Mutations in a minibinder against A7UA95

The target was the protein with UniProt accession A7UA95, possibly a single domain of it.

Target sequence: ASLSLLSISDLVPDLQFIFFWMSNAIEILYFIQQKSPAYMQTIELMDDKAGSKESLLSATISANEEAMTILEEVIMYTFQQCVYYITKTLYVVLPGLLDCNPFGTEPSSEQCRRAAGVCVCAVCVMPEAVRRVVSVFQTTSDLLQQYQVHSEIQSQMFAYLFFFTNVSLFNQLIDKGPARGWFQRSRVLQIQASVKILLDWAKGAGHNHLAQKFFAKFCSTVTILASPPQQLSQMSWKALCAEHPSLKPVQLHRILTQYQLMAELGPLPIWQPSSEDEAYIYRTVDLLESFENH

Starting binder sequence: SLRKRAEELIRKAQELLEKVEELIREAEEKGAPEEVEELLKEAEELAQAAKFLARLALIALERGDPELARLLLEAAKILLDLAEELIKRAERLLE

Backbone model:
């Protein structure tokens, strides 16, 4: 399918069926879990005149455990299908966050005149690239609410989506950033502003804690890169590690190297890695993150 | 075929639900112990769940997802077999 056919709205009909199966499997699983102790107790209290009580109890226990196992497989299968469709769309739209300019866009005068009487919504002033990303998260939230998916499953889904966003953006910045000019300070400030729009969405949707936890590596990277030289040059390697625990030594070293190039700074003694970290700053196999490591 | 399995499970579930309804009326007429009514209520709920899972499997087949359909039918059969065993036990207790 073309990139224009990968918008989240084109996938909504398929996602609706998958969420429908998921939500019903969850309800039946919950039913079995809540009812099983009661009717097993009923069997245990029965008169065993026919000599078959223990056989019925054993069959009941076995059937309930097997049914719950299969229903858990259905839930996992449908969850993975949802994630597959959603992240397929995210993979296509996320790189646009690194190239867009959120400061230079004026809102449409017609849409903003209508909205100005009520509110100036972030969608009206949002670059297209940011809007596409936010739309994926918002559509996912709407579907989860529409199908009344259990809150724990909703949290797991958004945790994974923030993790996926984190890995995708971090890897592209590190891998392609030098060639694309993404480490230039004006570009970093634009990226920071775009990320803030997504983080504001997460806060408004009640997912701030998941974004803080699972989107941390990219956000830390941008925070460091956006720091004024006067402030960052006063922070030691140890202080930076303490403020940004999500960053591996090789990753922090690479980020500081790019910062030095763009800020026209020479090597700084206070950025010398600790002796424990010195062997790790050369581990290029650890530079990029895996989509498999959650 | 998986469609044929689904339709068979739905038919069987409906038969068991009709039998449960008959046994509930019999239990009320005979003043049967509370344990019999509880077995029959559980069998009814299991048969309804099995029927619903089998209908979901038909939808999965129409959408071209036989793996999902197979899982749903496996769960449906397990629940239906348990419902039938509870019904047989309830029948013995009513005699």
């Amino acid at each position: 399918a073309s990139l224009s056919l990968l918008s989240i709205s084109d996938l909504v009909p398929d996602l609706q069926f998958i969420f429908f199966w998921m939500s019903n499997a969850i309800e039946i699983l919950y039913f079995i879990q809540q009812k099983s102790p009661a009717y097993m107790q009923t069997i245990e209290l029965m008169d065993d005149k026919a000599g078959s009580k223990e056989s019925l109890l054993s069959a009941t226990i076995s059937a309930n455990e097997e049914a719950m196992t299969i229903l858990e497989e259905v839930i996992m299968y449908t969850f993975q299908q949802c994630v597959y469709y959603i992240t397929k769309t995210l993979y296509v739209v996320l790189p646009g966050l690194l190239d867009c300019n959120p400061f230079g866009t004026e809102p449409s005068s017609e849409q903003c005149r209508r909205a100005a009487g009520v509110c100036v919504c972030a969608v009206c002033v949002m670059p297209e690239a940011v809007r596409r990303v936010v739309s994926v998260f918002q559509t996912t939230s709407d579907l989860l609410q529409q199908y009344q998916v259990h809150s724990e499953i909703q949290s797991q889904m958004f945790a994974y989506l923030f993790f996926f966003t984190n890995v995708s953006l971090f890897n592209q910045l590190i891998d392609k950033g030098p060639a694309r000019g993404w480490f230039q300070r004006s570009r970093v400030l634009q990226i920071q502003a775009s990320v803030k729009i997504l983080l504001d969405w997460a806060k408004g949707a009640g997912h701030n804690h998941l974004a803080q936890k699972f989107f941390a590596k990219f956000c830390s990277t941008v925070t460091i890169l956006a720091s004024p030289p006067q402030q960052l040059s006063q922070m030691s390697w140890k202080a930076l590690c303490a403020e940004h625990p999500s960053l591996k030594p090789v990753q922090l070293h690479r980020i500081l190297t790019q910062y030095q190039l763009m800020a026209e700074l020479g090597p700084l003694p206070i950025w010398q890695p600790s002796s424990e970290d010195e062997a790790y700053i050369y581990r290029t196999v650890d530079l990029l993150e895996s989509f498999e490591n959650h | 075929s998986l469609r044929k399995r689904a339709e068979e499970l739905i038919r069987k579930a409906q038969e068991l639900l009709e039998k449960v309804e008959e046994l509930i009326r019999e239990a009320e007429e005979k003043g049967a112990p509370e344990e019999v009514e509880e077995l029959l209520k559980e069998a009814e709920e299991l048969a309804q769940a099995a029927k619903f899972l089998a209908r979901l499997a038909l939808i999965a087949l129409e959408r071209g997802d036989p793996e999902l359909a197979r899982l749903l039918l496996e769960a449906a059969k397990i629940l239906l077999d348990l419902a039938e065993e509870l019904i047989k036990r309830a029948e013995r207790l009513l005699e």

Every structure and binding effect described here was computed, and none was measured.

We began with L68F and R89E in the binder, and this mutant scored far below the starting design. Binder L68 had nestled among target W21, Y77 and T78, while binder R89 had touched target M46 and L56 and hydrogen-bonded to S52. The mutant could not be placed reliably on the target. Perhaps the phenylalanine ring was too bulky, but the pair did not isolate it. Neither mutation was kept.

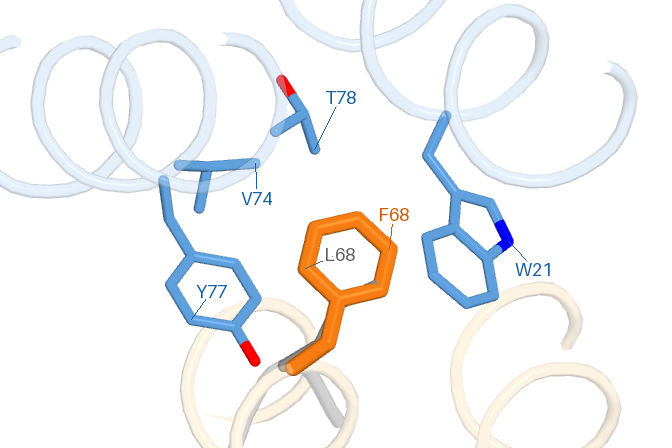
Binder L68F is shown with the old side chain in gray, the new one in orange, and target W21, V74, Y77 and T78 in blue. Only one of the repeated predictions is pictured each time, with dashes for its possible hydrogen bonds; the discussion ignores those that don't recur across predictions.

Next, L56F with R89E scored about level with the starting design. Binder F56 still lay against target F20 and W21 and also reached N24, but lost the backbone hydrogen bond to W21. Binder E89 made the same contacts as the arginine, despite its opposite charge. The starting design remained the current lead.

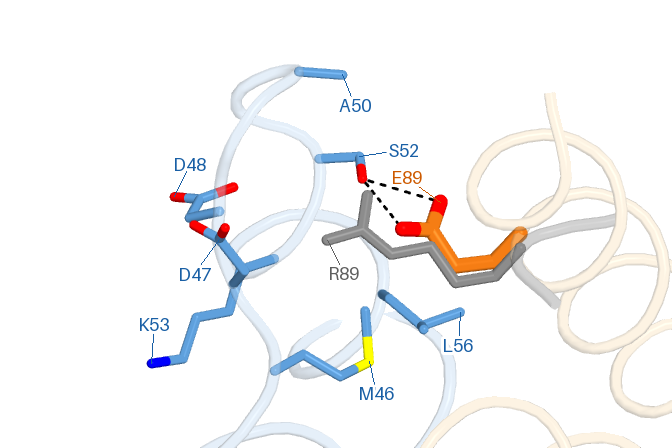
Binder R89E is shown near target M46, D47, S52, K53 and L56.

Combining E85R with R89E was predicted to stabilize the complex. Binder E85 had leaned on target L56, whereas the longer arginine hydrogen-bonded to target S55 and touched A59. Binder E89 again held target M46, S52 and L56. Either mutation could have contributed, and both went forward in the current lead.

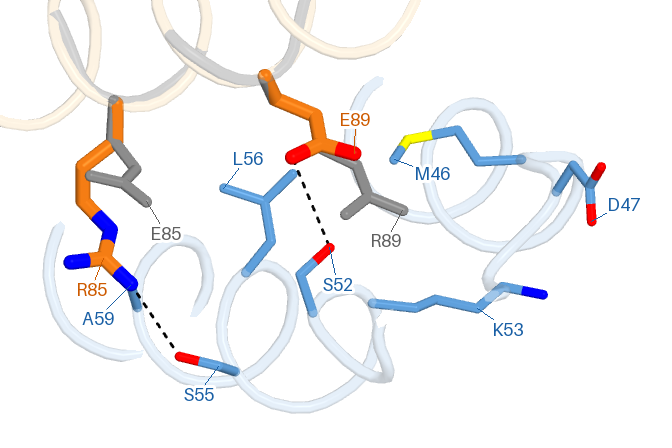
Binder E85R and R89E are shown with target M46, S52, S55, L56 and A59.

The mutant adding E74K and L82F was expected to be a much weaker binder than the current lead. Binder K74 settled against target I70, which the glutamate had only grazed, and binder F82 reached target Y39 while keeping T60 and A63. Elsewhere, however, hydrogen bonds to target W21 and Q81 disappeared. The larger ring may have shifted the binder's helices, although the lysine could not be excluded as a cause. Both were dropped.

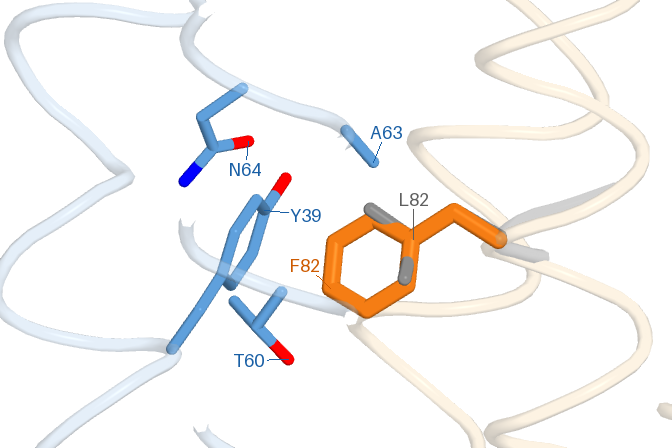
Binder L82F is shown among target Y39, T60, A63 and N64.

R85L alone left predicted affinity essentially unchanged. The binder's leucine rested on target L56, giving up the arginine's hydrogen bond to target S55 and its contact with A59. That suggested the hydrogen bond was dispensable, or that nonpolar contact could replace it. The current lead kept R85.

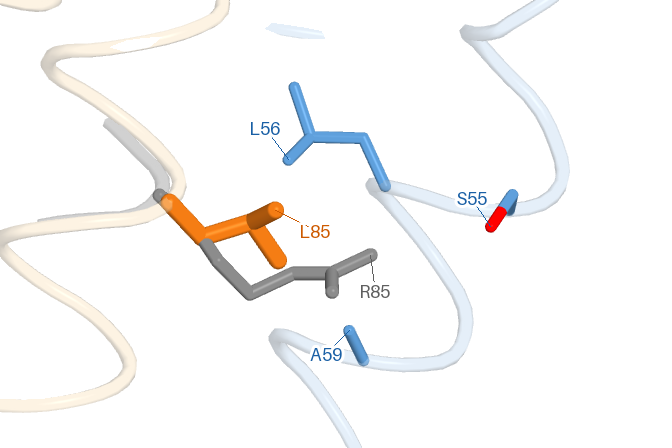
Binder R85L is shown beside target S55, L56 and A59.

Together, E45Y and R85E were expected to reduce affinity. Binder E45 had lain against target F31 and formed a salt bridge with target K35. The uncharged tyrosine preserved only the F31 contact, while binder E85 lost the bond to target S55 and merely brushed L56. Since position 85 had just tolerated leucine, the missing salt bridge seemed the likelier cost. The current lead stood.

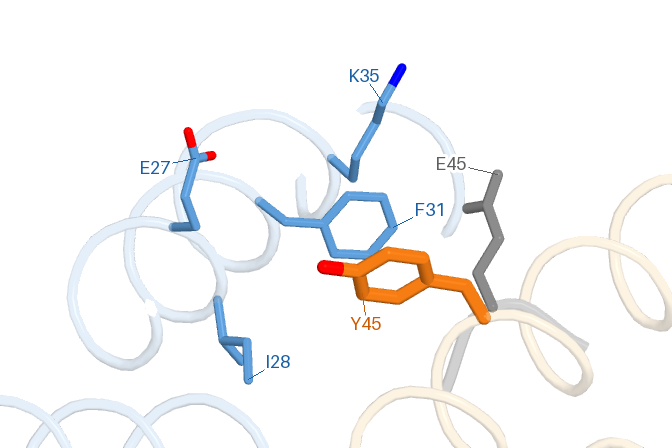
Binder E45Y is shown with target E27, I28, F31 and K35.

E67R with R85E scored slightly above the current lead. Binder E67 had touched target Y77 but sat close to target E73, another negative charge. Arginine retained the Y77 contact and removed that pairing, which plausibly relieved some repulsion. Binder E85, meanwhile, only skimmed target L56 and A59. This mutant became the current lead, differing from the start by E67R and R89E.

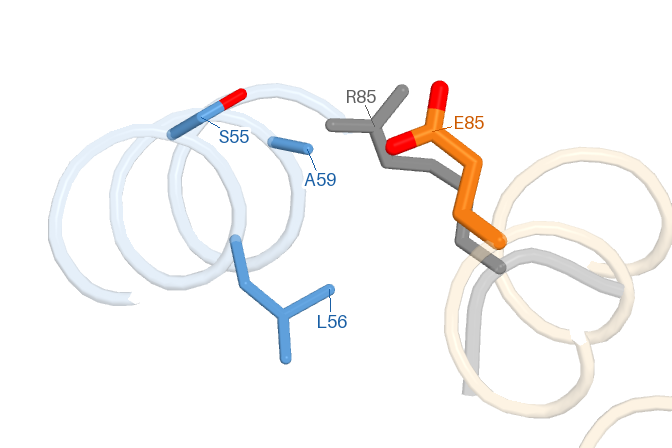
Binder R85E is shown next to target S55, L56 and A59.

With R63W and R67E, the complex was predicted to be about as stable as before. Binder R63 had formed a salt bridge with target D14 and lain across F17 and W21. Tryptophan kept those aromatic neighbors, hydrogen-bonded to target D14 and added I18, while binder E67 had little contact with target Y77. The broad ring may have made up for the lost charge pair, but neither mutation was adopted.

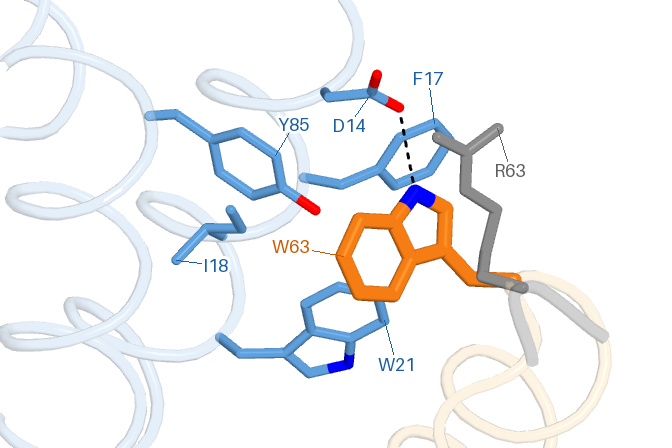
Binder R63W is shown with target D14, F17, I18 and W21.

The single mutation L56M was expected to enhance affinity. Like the leucine, binder M56 contacted target F20 and W21 and made the backbone hydrogen bond to W21, but it also extended to N24. Nearby, binder F52 and I59 gained contact with target F20. Phenylalanine had also reached N24, though without the hydrogen bond, so a flexible, unbranched side chain probably fitted this spot more comfortably. M56 joined the current lead.

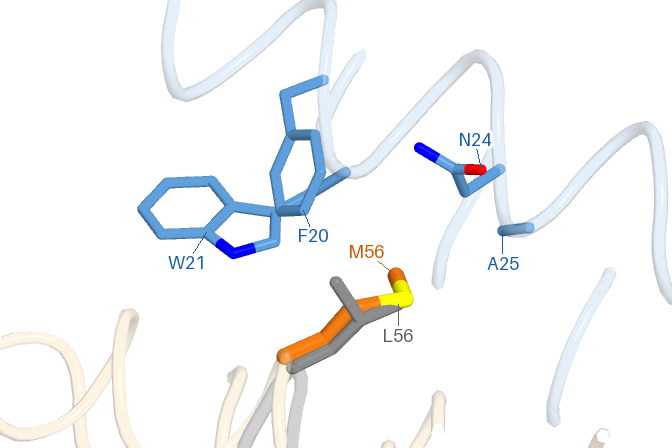
Binder L56M is shown against target F20, W21, N24 and A25.

E89Q made no appreciable difference to predicted binding. The binder's glutamine touched target M46 and L56 and hydrogen-bonded to S52, just as the glutamate had. A negative charge therefore seemed unnecessary here, and the current lead retained E89.

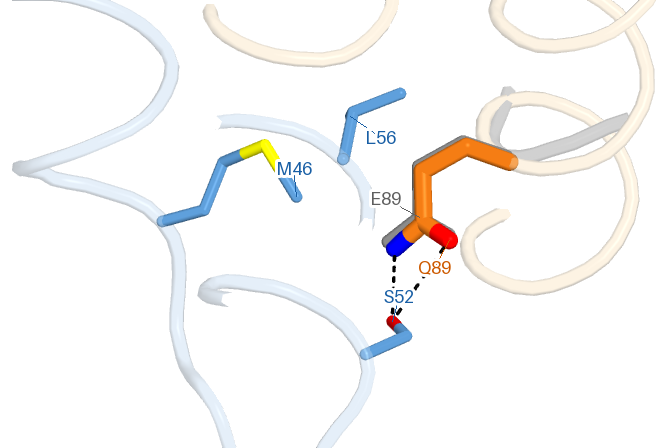
Binder E89Q is shown with target M46, S52 and L56.

A mutant carrying M56L, R67E and L82M was predicted to destabilize the complex greatly. Binder L56 no longer reached target N24, and binder E67 still touched target Y77. Binder M82 kept target A63 but exchanged T60 for N64. The reversions undid earlier favorable changes, so the methionine's share was uncertain, although both replacements of binder L82 had now accompanied large losses. We left this mutant behind.

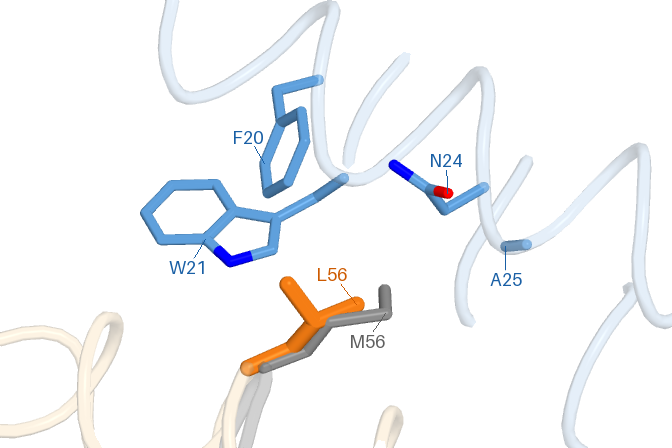
Binder M56L is shown near target F20, W21, N24 and A25.

R63H paired with L68F scored far below the current lead. Binder R63 had supplied the salt bridge to target D14, and binder L68 had filled the space among target W21, V74, Y77 and T78. No trustworthy bound arrangement emerged, so there were no new contacts to interpret. L68F had now given this result with different partners, which pointed toward a poor fit for the ring without proving it. The pair was discarded.

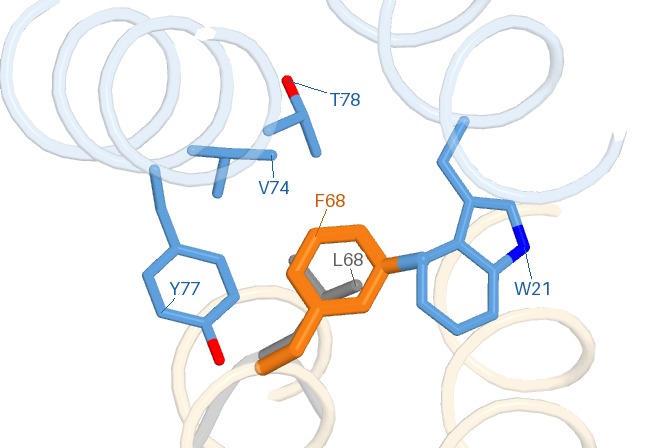
Binder L68F is shown among target W21, V74, Y77 and T78.

The combination of F52W, M56L and R67E was expected to give a weaker binder. Binder F52 had rested on target F20 and N24, whereas tryptophan hydrogen-bonded to N24 and traded F20 for I28. Binder L56 did reach target N24 this time, and binder E67 stayed on target Y77. The new hydrogen bond evidently did not offset the combined costs, but the reversions obscured the tryptophan's own effect. The current lead was unchanged.

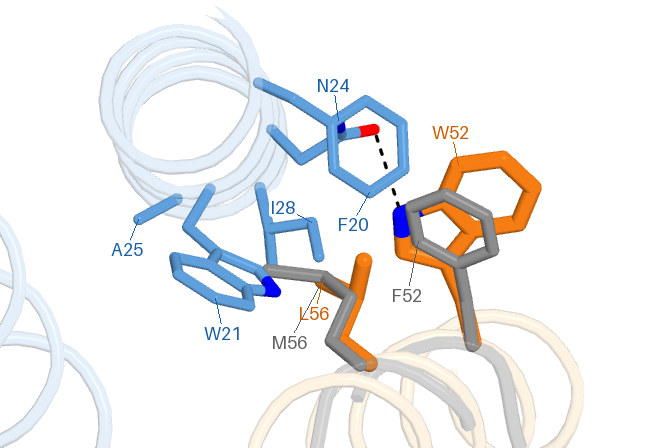
Binder F52W and M56L are shown with target F20, W21, N24 and I28.

M56L, R67E and E85Y together scored below the current lead. Binder Y85 lay against target L56 and A59, which the glutamate had scarcely reached. However, binder L56 lost target N24, binder F52 and I59 lost target F20, and binder E67 again approached the like charge of target E73. Those losses probably outweighed anything the tyrosine offered, and the mutations were not kept.

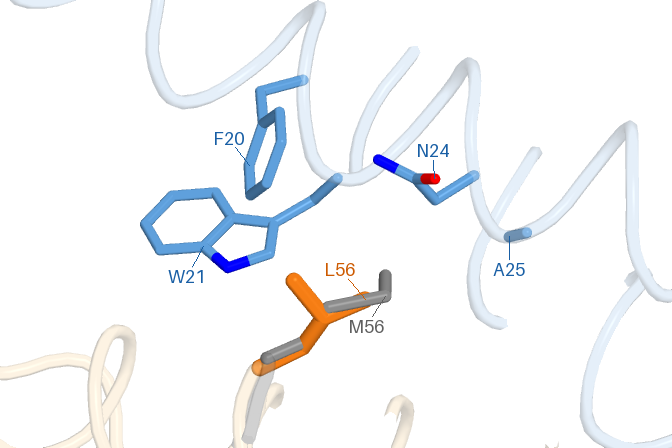
Binder M56L is shown beside target F20, W21, N24 and A25.

The best design overall carried L56M, E67R and R89E. It was expected to be a much stronger binder than the starting design, and its interface was predicted with confidence.

Final binder sequence: SLRKRAEELIRKAQELLEKVEELIREAEEKGAPEEVEELLKEAEELAQAAKFLARMALIALERGDPRLARLLLEAAKILLDLAEELIKEAERLLE

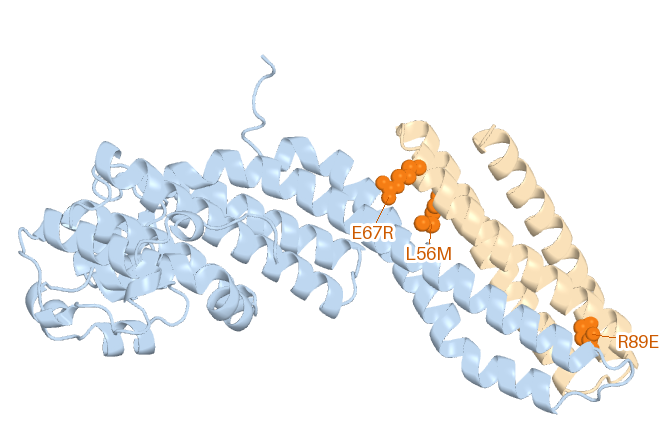
The whole final complex is shown with the target in pale blue, the binder in pale orange, and the side chains that differ from the start as orange spheres.

So what did this target want from a binder? The predictions favored a largely nonpolar face spread over the binder's second and third helices. On the second, F52, M56 and I59 covered the target's aromatic patch of F17, F20 and W21, with methionine at 56 the best-supported preference. On the third, L68 sat among target W21, V74, Y77 and T78, and L82 met target T60 and A63. The nonpolar binder residues between them also lined the interface but were never varied.

Around that face, the predictions favored glutamate at binder 45, opposite target K35, and more mildly arginine at binder 67, near target E73. Binder 63 accepted arginine or tryptophan, both able to engage target D14, and binder 89 accepted glutamate or glutamine bonded to target S52. Binder 85 appeared permissive. The changes to avoid, all inferred from combined mutations, were a bulky ring at binder 68, replacing the leucine at 82, and giving up the salt bridge at 45.